The target is the ribonuclease P protein component from Spirochaetota.

Target sequence: MVKLKRIQNKNTILQLLSKSSIFRGKKYRIHFKKGEEDFSYAISVSKHLGNAVKRNREKRWVRSIFYKYRFDINSGANVFIIIKQAGGLYTEAENEIFGFIKENFK

Starting binder sequence: QLTVEEILRAPRRFAELQREDGDDNNDVIAYIARAAIDVLVENGLDVKPVMDVLKEYEGDMSPRLWRSIKDFARRAQ

All structures and changes in binding described here are computed predictions, and none has been checked by measurement.

## Design 1: R9→N and V39→D

The binder bearing R9→N and V39→D is predicted to stick to the target far worse than the starting design. In the binder's first helix, N9 still touches target S18 but loses arginine's hydrogen bond to its backbone. In the second helix, V39 lay against target K10 and L14, whereas D39 hydrogen-bonds to target N11. A charge beside leucine is plausibly costly, though either mutation could be responsible.

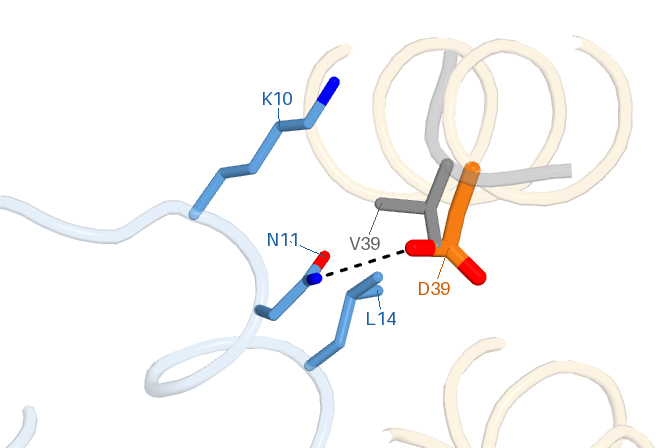
V39→D beside target K10, N11 and L14, with the old side chain in gray, the new one in orange and target residues in blue. Dashes in these pictures mark polar contacts in a single prediction; a bond that most other predictions lack is treated as absent in the text.

## Design 2: N25→D and D38→E

With N25→D and D38→E, the modelled interaction benefits. In the loop between the binder's helices, D25 keeps the hydrogen bond to target S46 and adds a salt bridge to target K84, as does nearby binder D23. On the second helix, the longer E38 turns a simple contact with target K10 into a salt bridge. Both mutations suit a lysine-rich surface, though their shares cannot be separated. This becomes the working design.

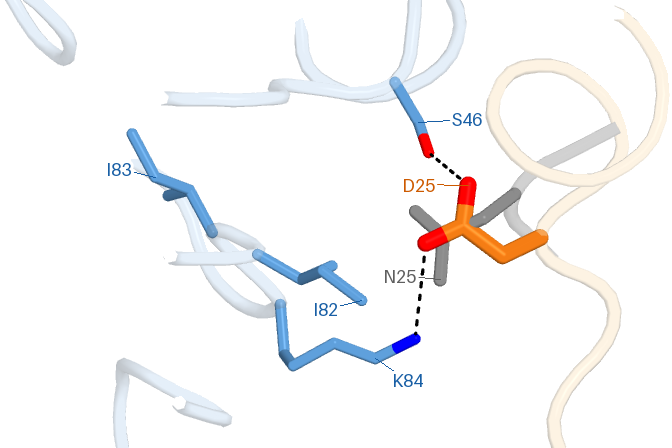
N25→D with target S46, I82, I83 and K84.

## Design 3: L17→T and V28→L

For the L17→T, V28→L variant, the predicted strength of binding shrinks sharply. Binder position 17, in the first helix, trades target I22 for R29. Position 28, in the second, keeps target I82 but trades F80 for S44. Binder E6 and R9 also lose hydrogen bonds to target Q15 and S18. Weaker hydrophobic contact with the target's strands may be the cost, and both mutations are dropped.

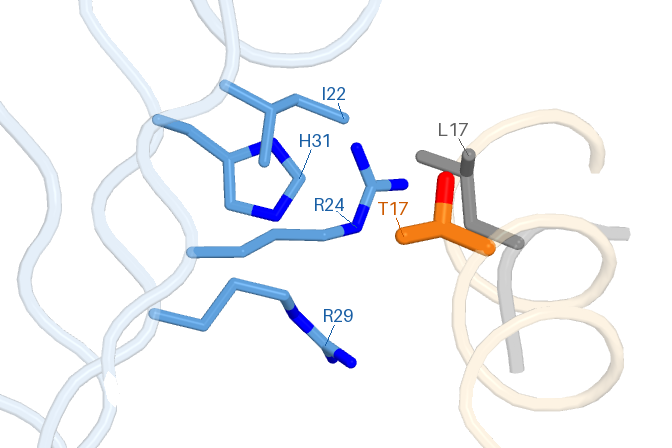
L17→T with target I22, R24, R29 and H31.

## Design 4: D23→L and I32→V

The D23→L, I32→V variant looks like a worse binder than the working design in the prediction. Loop residue L23 rests against target K84 but cannot form aspartate's salt bridge. V32, in the second helix, still meets target L17 with a smaller side chain. New polar contacts from binder Q18 and E20 to target R29 and R24 apparently do not make up the difference.

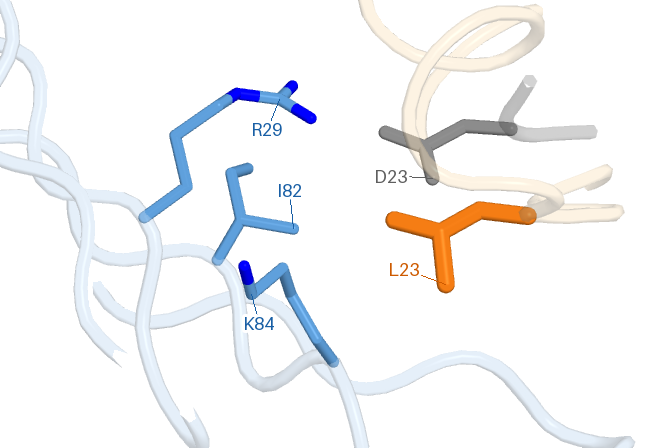
D23→L with target R29, I82 and K84.

## Design 5: R9→Q and D21→S

Under R9→Q and D21→S, interaction with the target is expected to be essentially unaffected. Q9 touches target S18 without the backbone hydrogen bond. S21, in the first helix, gives up the salt bridges to target R24 and R29. Binder D25 switches from target K84 to R29, so the acidic loop may be compensating. The working design stays as it is.

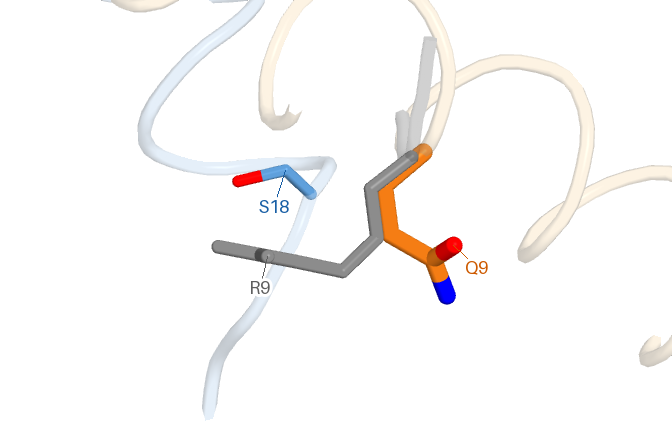
R9→Q with target S18.

## Design 6: A10→I and A35→G

The binder bearing A10→I and A35→G is predicted to hold the target far less well, and it cannot be placed reliably. Binder A10 sat against target L14, L17 and S18, and binder A35 against target K10 and L14. Isoleucine may crowd the first site, while glycine removes a methyl contact and tends to destabilize a helix. Either could explain the loss.

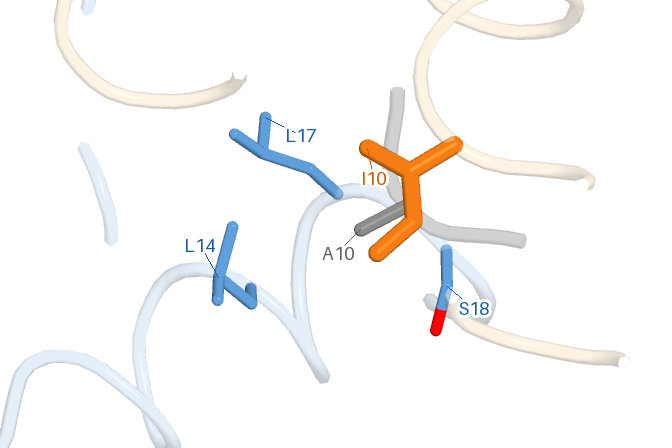
A10→I with target L14, L17 and S18.

## Design 7: D23→L

With D23→L alone, the computed interaction suffers badly. Leucine again replaces the salt bridge to target K84 with a nonpolar contact, and binder D25 loses its bridge to that lysine too. In this working design the loop seems to rely on its negative charge.

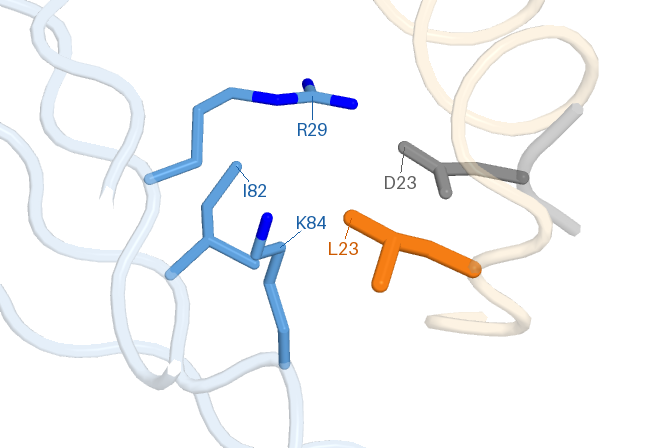
D23→L with target R29, I82 and K84.

## Design 8: E6→H and R13→L

For the E6→H, R13→L variant, predicted binding strength falls steeply, and no dependable bound structure emerges. Both positions lie in the binder's first helix. E6 hydrogen-bonded to target Q15, while R13 bonded to the backbone of target L17 and S20 and to the S20 side chain. Leucine's side chain can make none of those bonds, a plausible cause, though H6 may contribute.

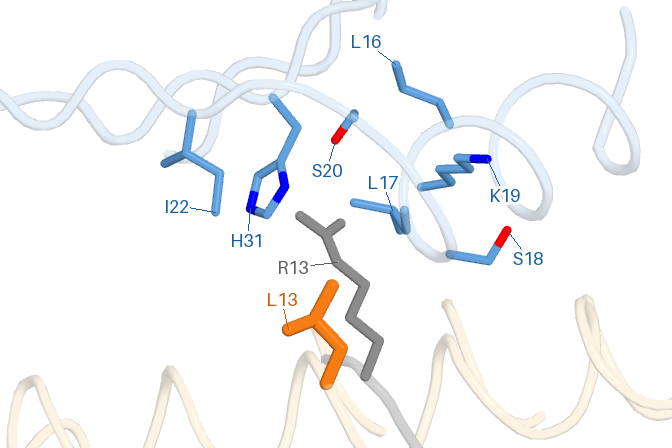
R13→L with target L16, L17, S18, K19, S20, I22 and H31.

## Design 9: I32→V

The I32→V variant is modelled as a much worse binder than the working design. Isoleucine lay firmly against target L17, whereas valine only grazes target L14 and L17, and binder V28 loses target F80. Removing a methyl group appears to loosen this hydrophobic patch. The contacts do not explain why D23→L and I32→V each fare worse alone than together.

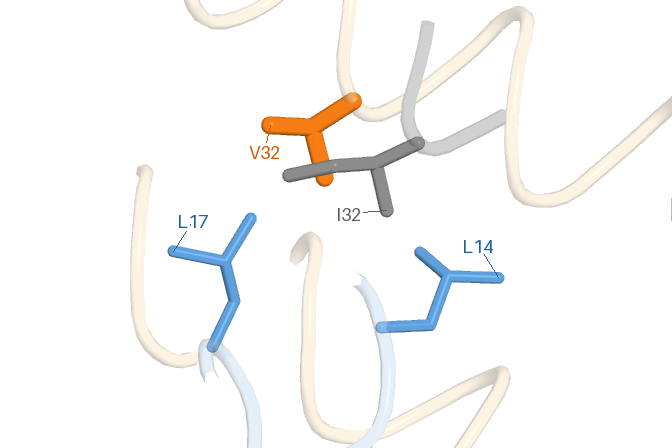
I32→V with target L14 and L17.

## Design 10: R9→N

Under R9→N alone, interaction with the target is predicted to be disfavoured. N9 touches target S18 without bonding to its backbone, and binder R13 loses its hydrogen bond to the backbone of target L17, as in design 1. Q9 in design 5 also lacked the S18 bond but left the R13 bond intact, so the knock-on loss may be what matters.

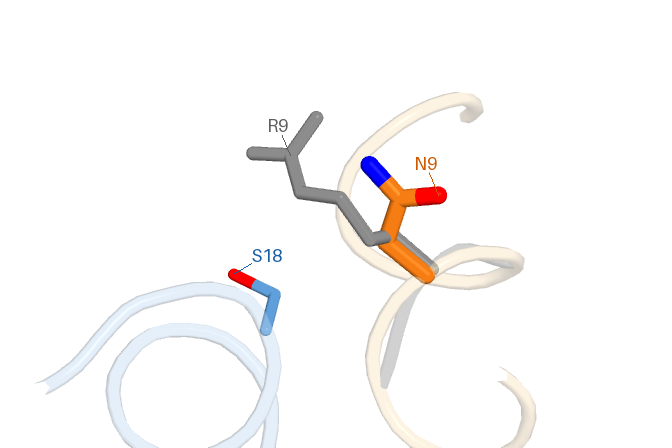
R9→N with target S18.

## Design 11: A15→L and L17→T

The binder bearing A15→L and L17→T is predicted to stick better than the working design. Position 15, in the first helix, makes no lasting target contact as either residue. T17 keeps target I22 and adds R29, while binder D21 settles against target R24. The gain comes even though binder E6 leaves target Q15.

Leucine might stabilize the binder itself, but neither mutation is tested alone. Threonine is evidently tolerated here, which casts suspicion on V28→L in design 3. Both mutations join the working design.

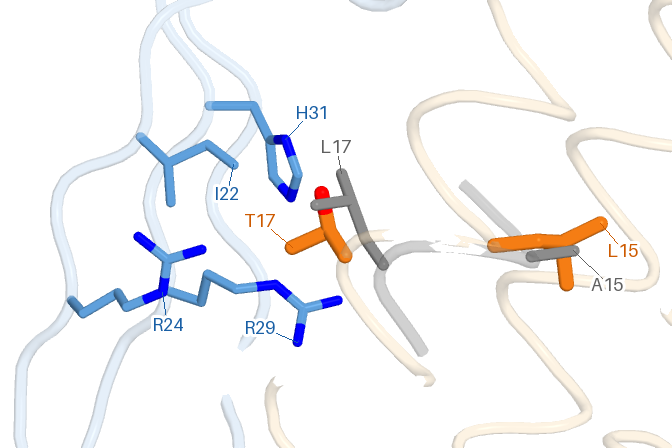
L17→T and A15→L with target I22, R24, R29 and H31.

## Design 12: E6→Q and A36→F

With E6→Q and A36→F, the predicted interaction suffers heavily, and the binder's position becomes uncertain. Binder E6 touched target S18, and A36, in the second helix, only brushed target L14. A phenyl ring may not fit there, though losing an acid against this basic target could also hurt.

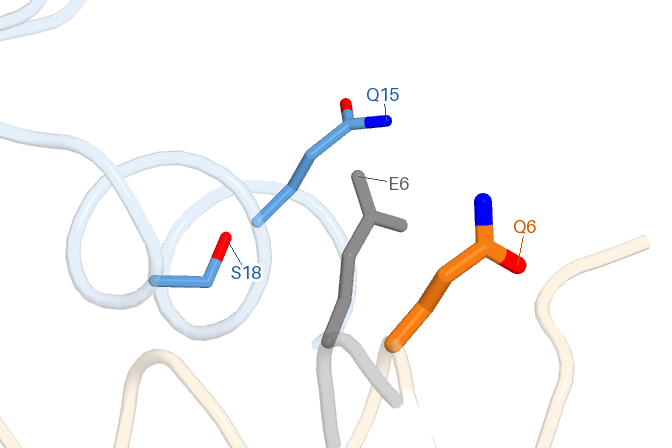
E6→Q with target Q15 and S18, the variant overlaid on the earlier design's pose.

## Design 13: D23→L and A35→L

For the D23→L, A35→L variant, the computed strength of binding persists. Binder D23 now pairs with target R29, and leucine turns that salt bridge into a nonpolar contact. L35 keeps target K10 and L14 and reaches I13, but binder D27 and E38 lose their close fit against target K47 and K10. Gains and losses may cancel, and neither mutation is kept.

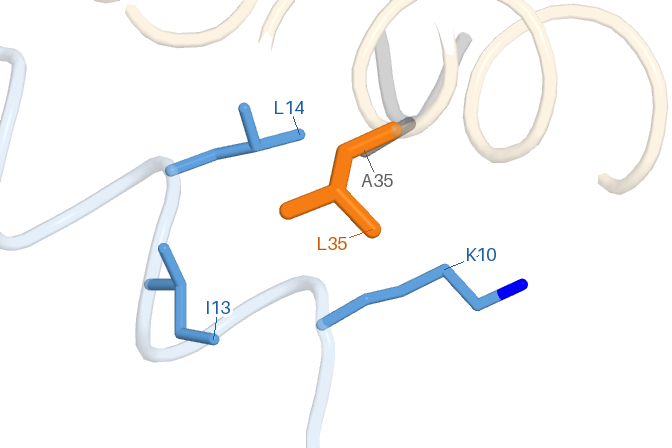
A35→L with target K10, I13 and L14.

## Design 14: I7→V and A35→L

The I7→V, A35→L variant looks like neither a better nor a worse binder in the prediction. Position 7, in the first helix, stays clear of the target. L35 again adds target I13 and binder Y31 gains target F80, with the same losses at D27 and E38. Position 35 seems to have room for leucine without profiting from it, and the working design is unchanged.

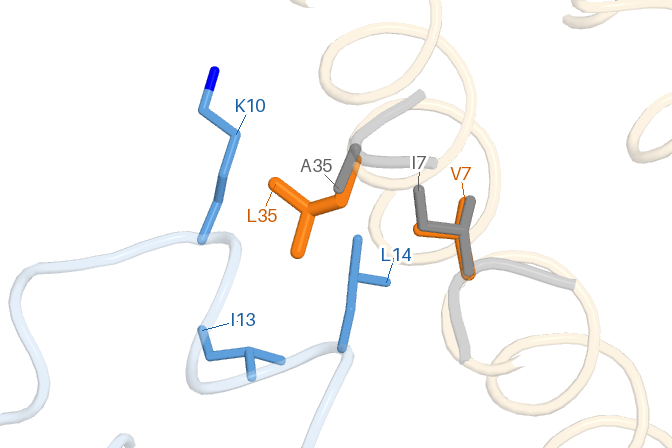
A35→L and I7→V with target K10, I13 and L14.

## Design 15: D25→N and V39→L

Under D25→N and V39→L, interaction is expected to be strongly disfavoured, with no trustworthy placement of the binder. Binder D25 hydrogen-bonded to target S46, and V39 lay against target K10 and L14. Asparagine made that same bond in the starting design, so a poor fit of leucine is the likelier cause, although the lost charge may add to it.

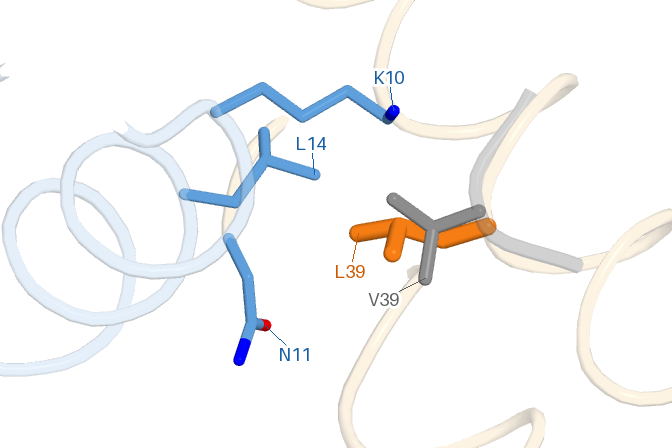
V39→L with target K10, N11 and L14.

## Design 16: D23→L

The binder bearing D23→L alone is predicted to stick about as well as the working design, and the mutation is not kept. L23 gives up the salt bridge to target R29 and lies against target K84, while binder D21 moves closer against R29. The same mutation was costly in design 7, where D23 paired with K84. Its charge may matter less now that D21 can cover the same partner.

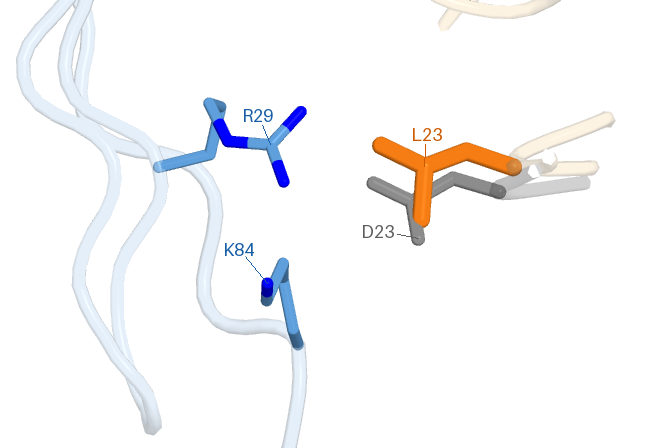
D23→L with target R29 and K84.

## Design 17: E6→N and A36→F

With E6→N and A36→F, the modelled interaction suffers greatly, and again no bound arrangement is convincing. Crowding by F36 near target L14 would explain both this result and design 12. However, both designs also remove the acid at binder position 6, beside target S18, so the cause remains open.

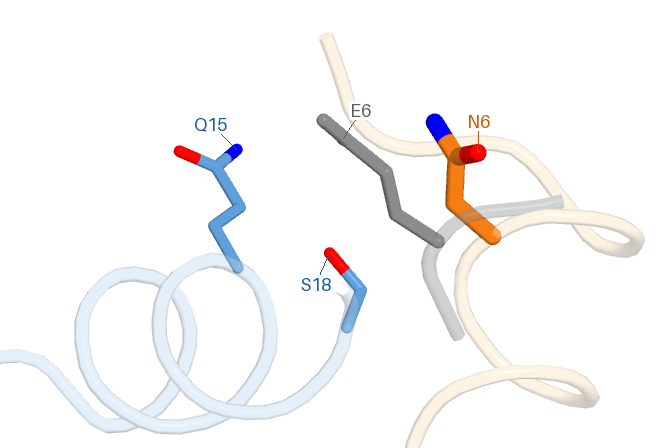
E6→N with target Q15 and S18.

## Design 18: A10→Y and Y31→F

For the A10→Y, Y31→F variant, predicted binding strength drops a long way, and the complex cannot be modelled with confidence. Y31, in the binder's second helix, lay against target I13 and loses only a hydroxyl. Position 10 gains a whole ring where a methyl met target L14, L17 and S18. Together with design 6, this suggests a tight site, though neither design isolates it.

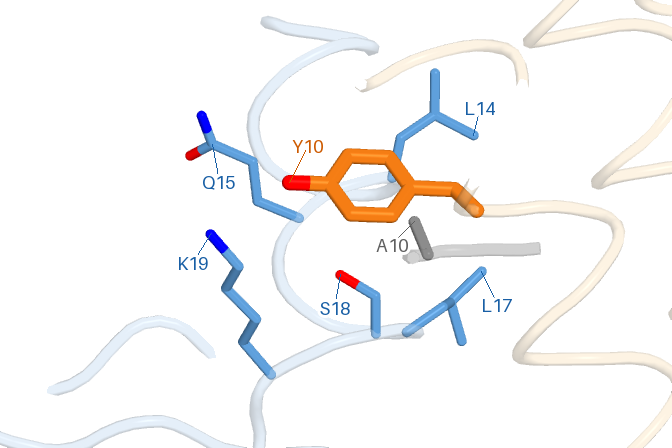
A10→Y with target L14, Q15, L17, S18 and K19.

## Design 19: P11→V

The P11→V variant is predicted to be a better binder than the working design. Neither residue makes steady contact with the target, so the effect is presumably indirect. Replacing proline restores a backbone NH and may let the first helix sit differently. Binder T17 gains target H31 and binder Q18 hydrogen-bonds to target R29, while binder E6 slips away from target S18. The mutation is kept.

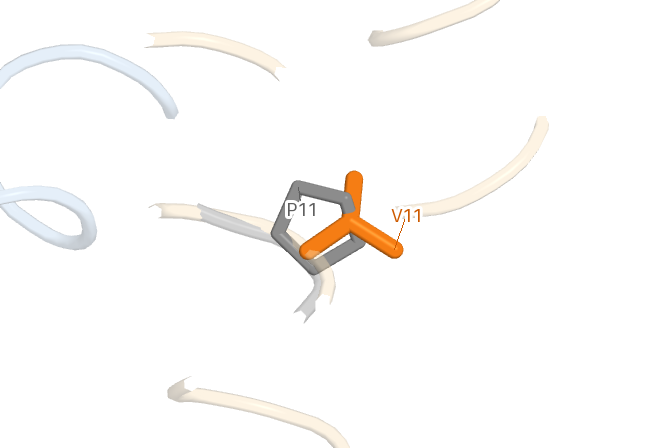
P11→V, with no target residue near enough to be drawn.

## The final design

Design 19 is the best overall, carrying P11→V, A15→L, L17→T, N25→D and D38→E. Its interface is modelled with confidence, and it is predicted to bind far better than the starting design.

Final binder sequence: QLTVEEILRAVRRFLETQREDGDDDNDVIAYIARAAIEVLVENGLDVKPVMDVLKEYEGDMSPRLWRSIKDFARRAQ

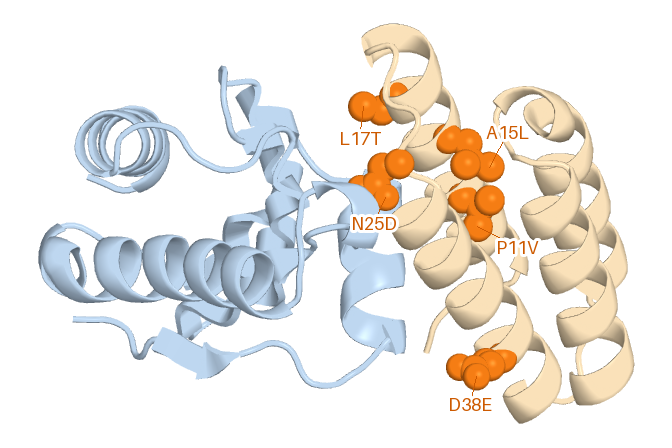
The whole final complex, with the target in pale blue, the binder in pale orange and side chains that differ from the start as orange spheres.

## What the predictions favor

The predictions favor closely fitted nonpolar side chains over target I13, L14 and L17, supplied by binder L2, A10, Y31, I32, A35 and V39. Position 32 prefers isoleucine to valine, while position 35 accepts alanine or leucine. Binder F14, T17 and V28 cover the target's strands at I22, H31, F80 and I82.

Around this core, the favored design has arginines at binder positions 9 and 13 bonding to the target backbone between L17 and S20. Acids face the target's basic residues: binder D21 and D23 meet R24 and R29, and binder E38 and E42 meet K10. Binder D25 hydrogen-bonds to target S46. Positions without direct contact also count, with valine favored over proline at 11.

The clearest mutations to avoid are I32→V, R9→N and, where D23 pairs with target K84, D23→L. Bulk at binder positions 10 and 36, leucine at 13 or 28, glycine at 35, and replacements for E6 or V39 all accompany large predicted losses, but only in paired mutations, so each is a weaker warning.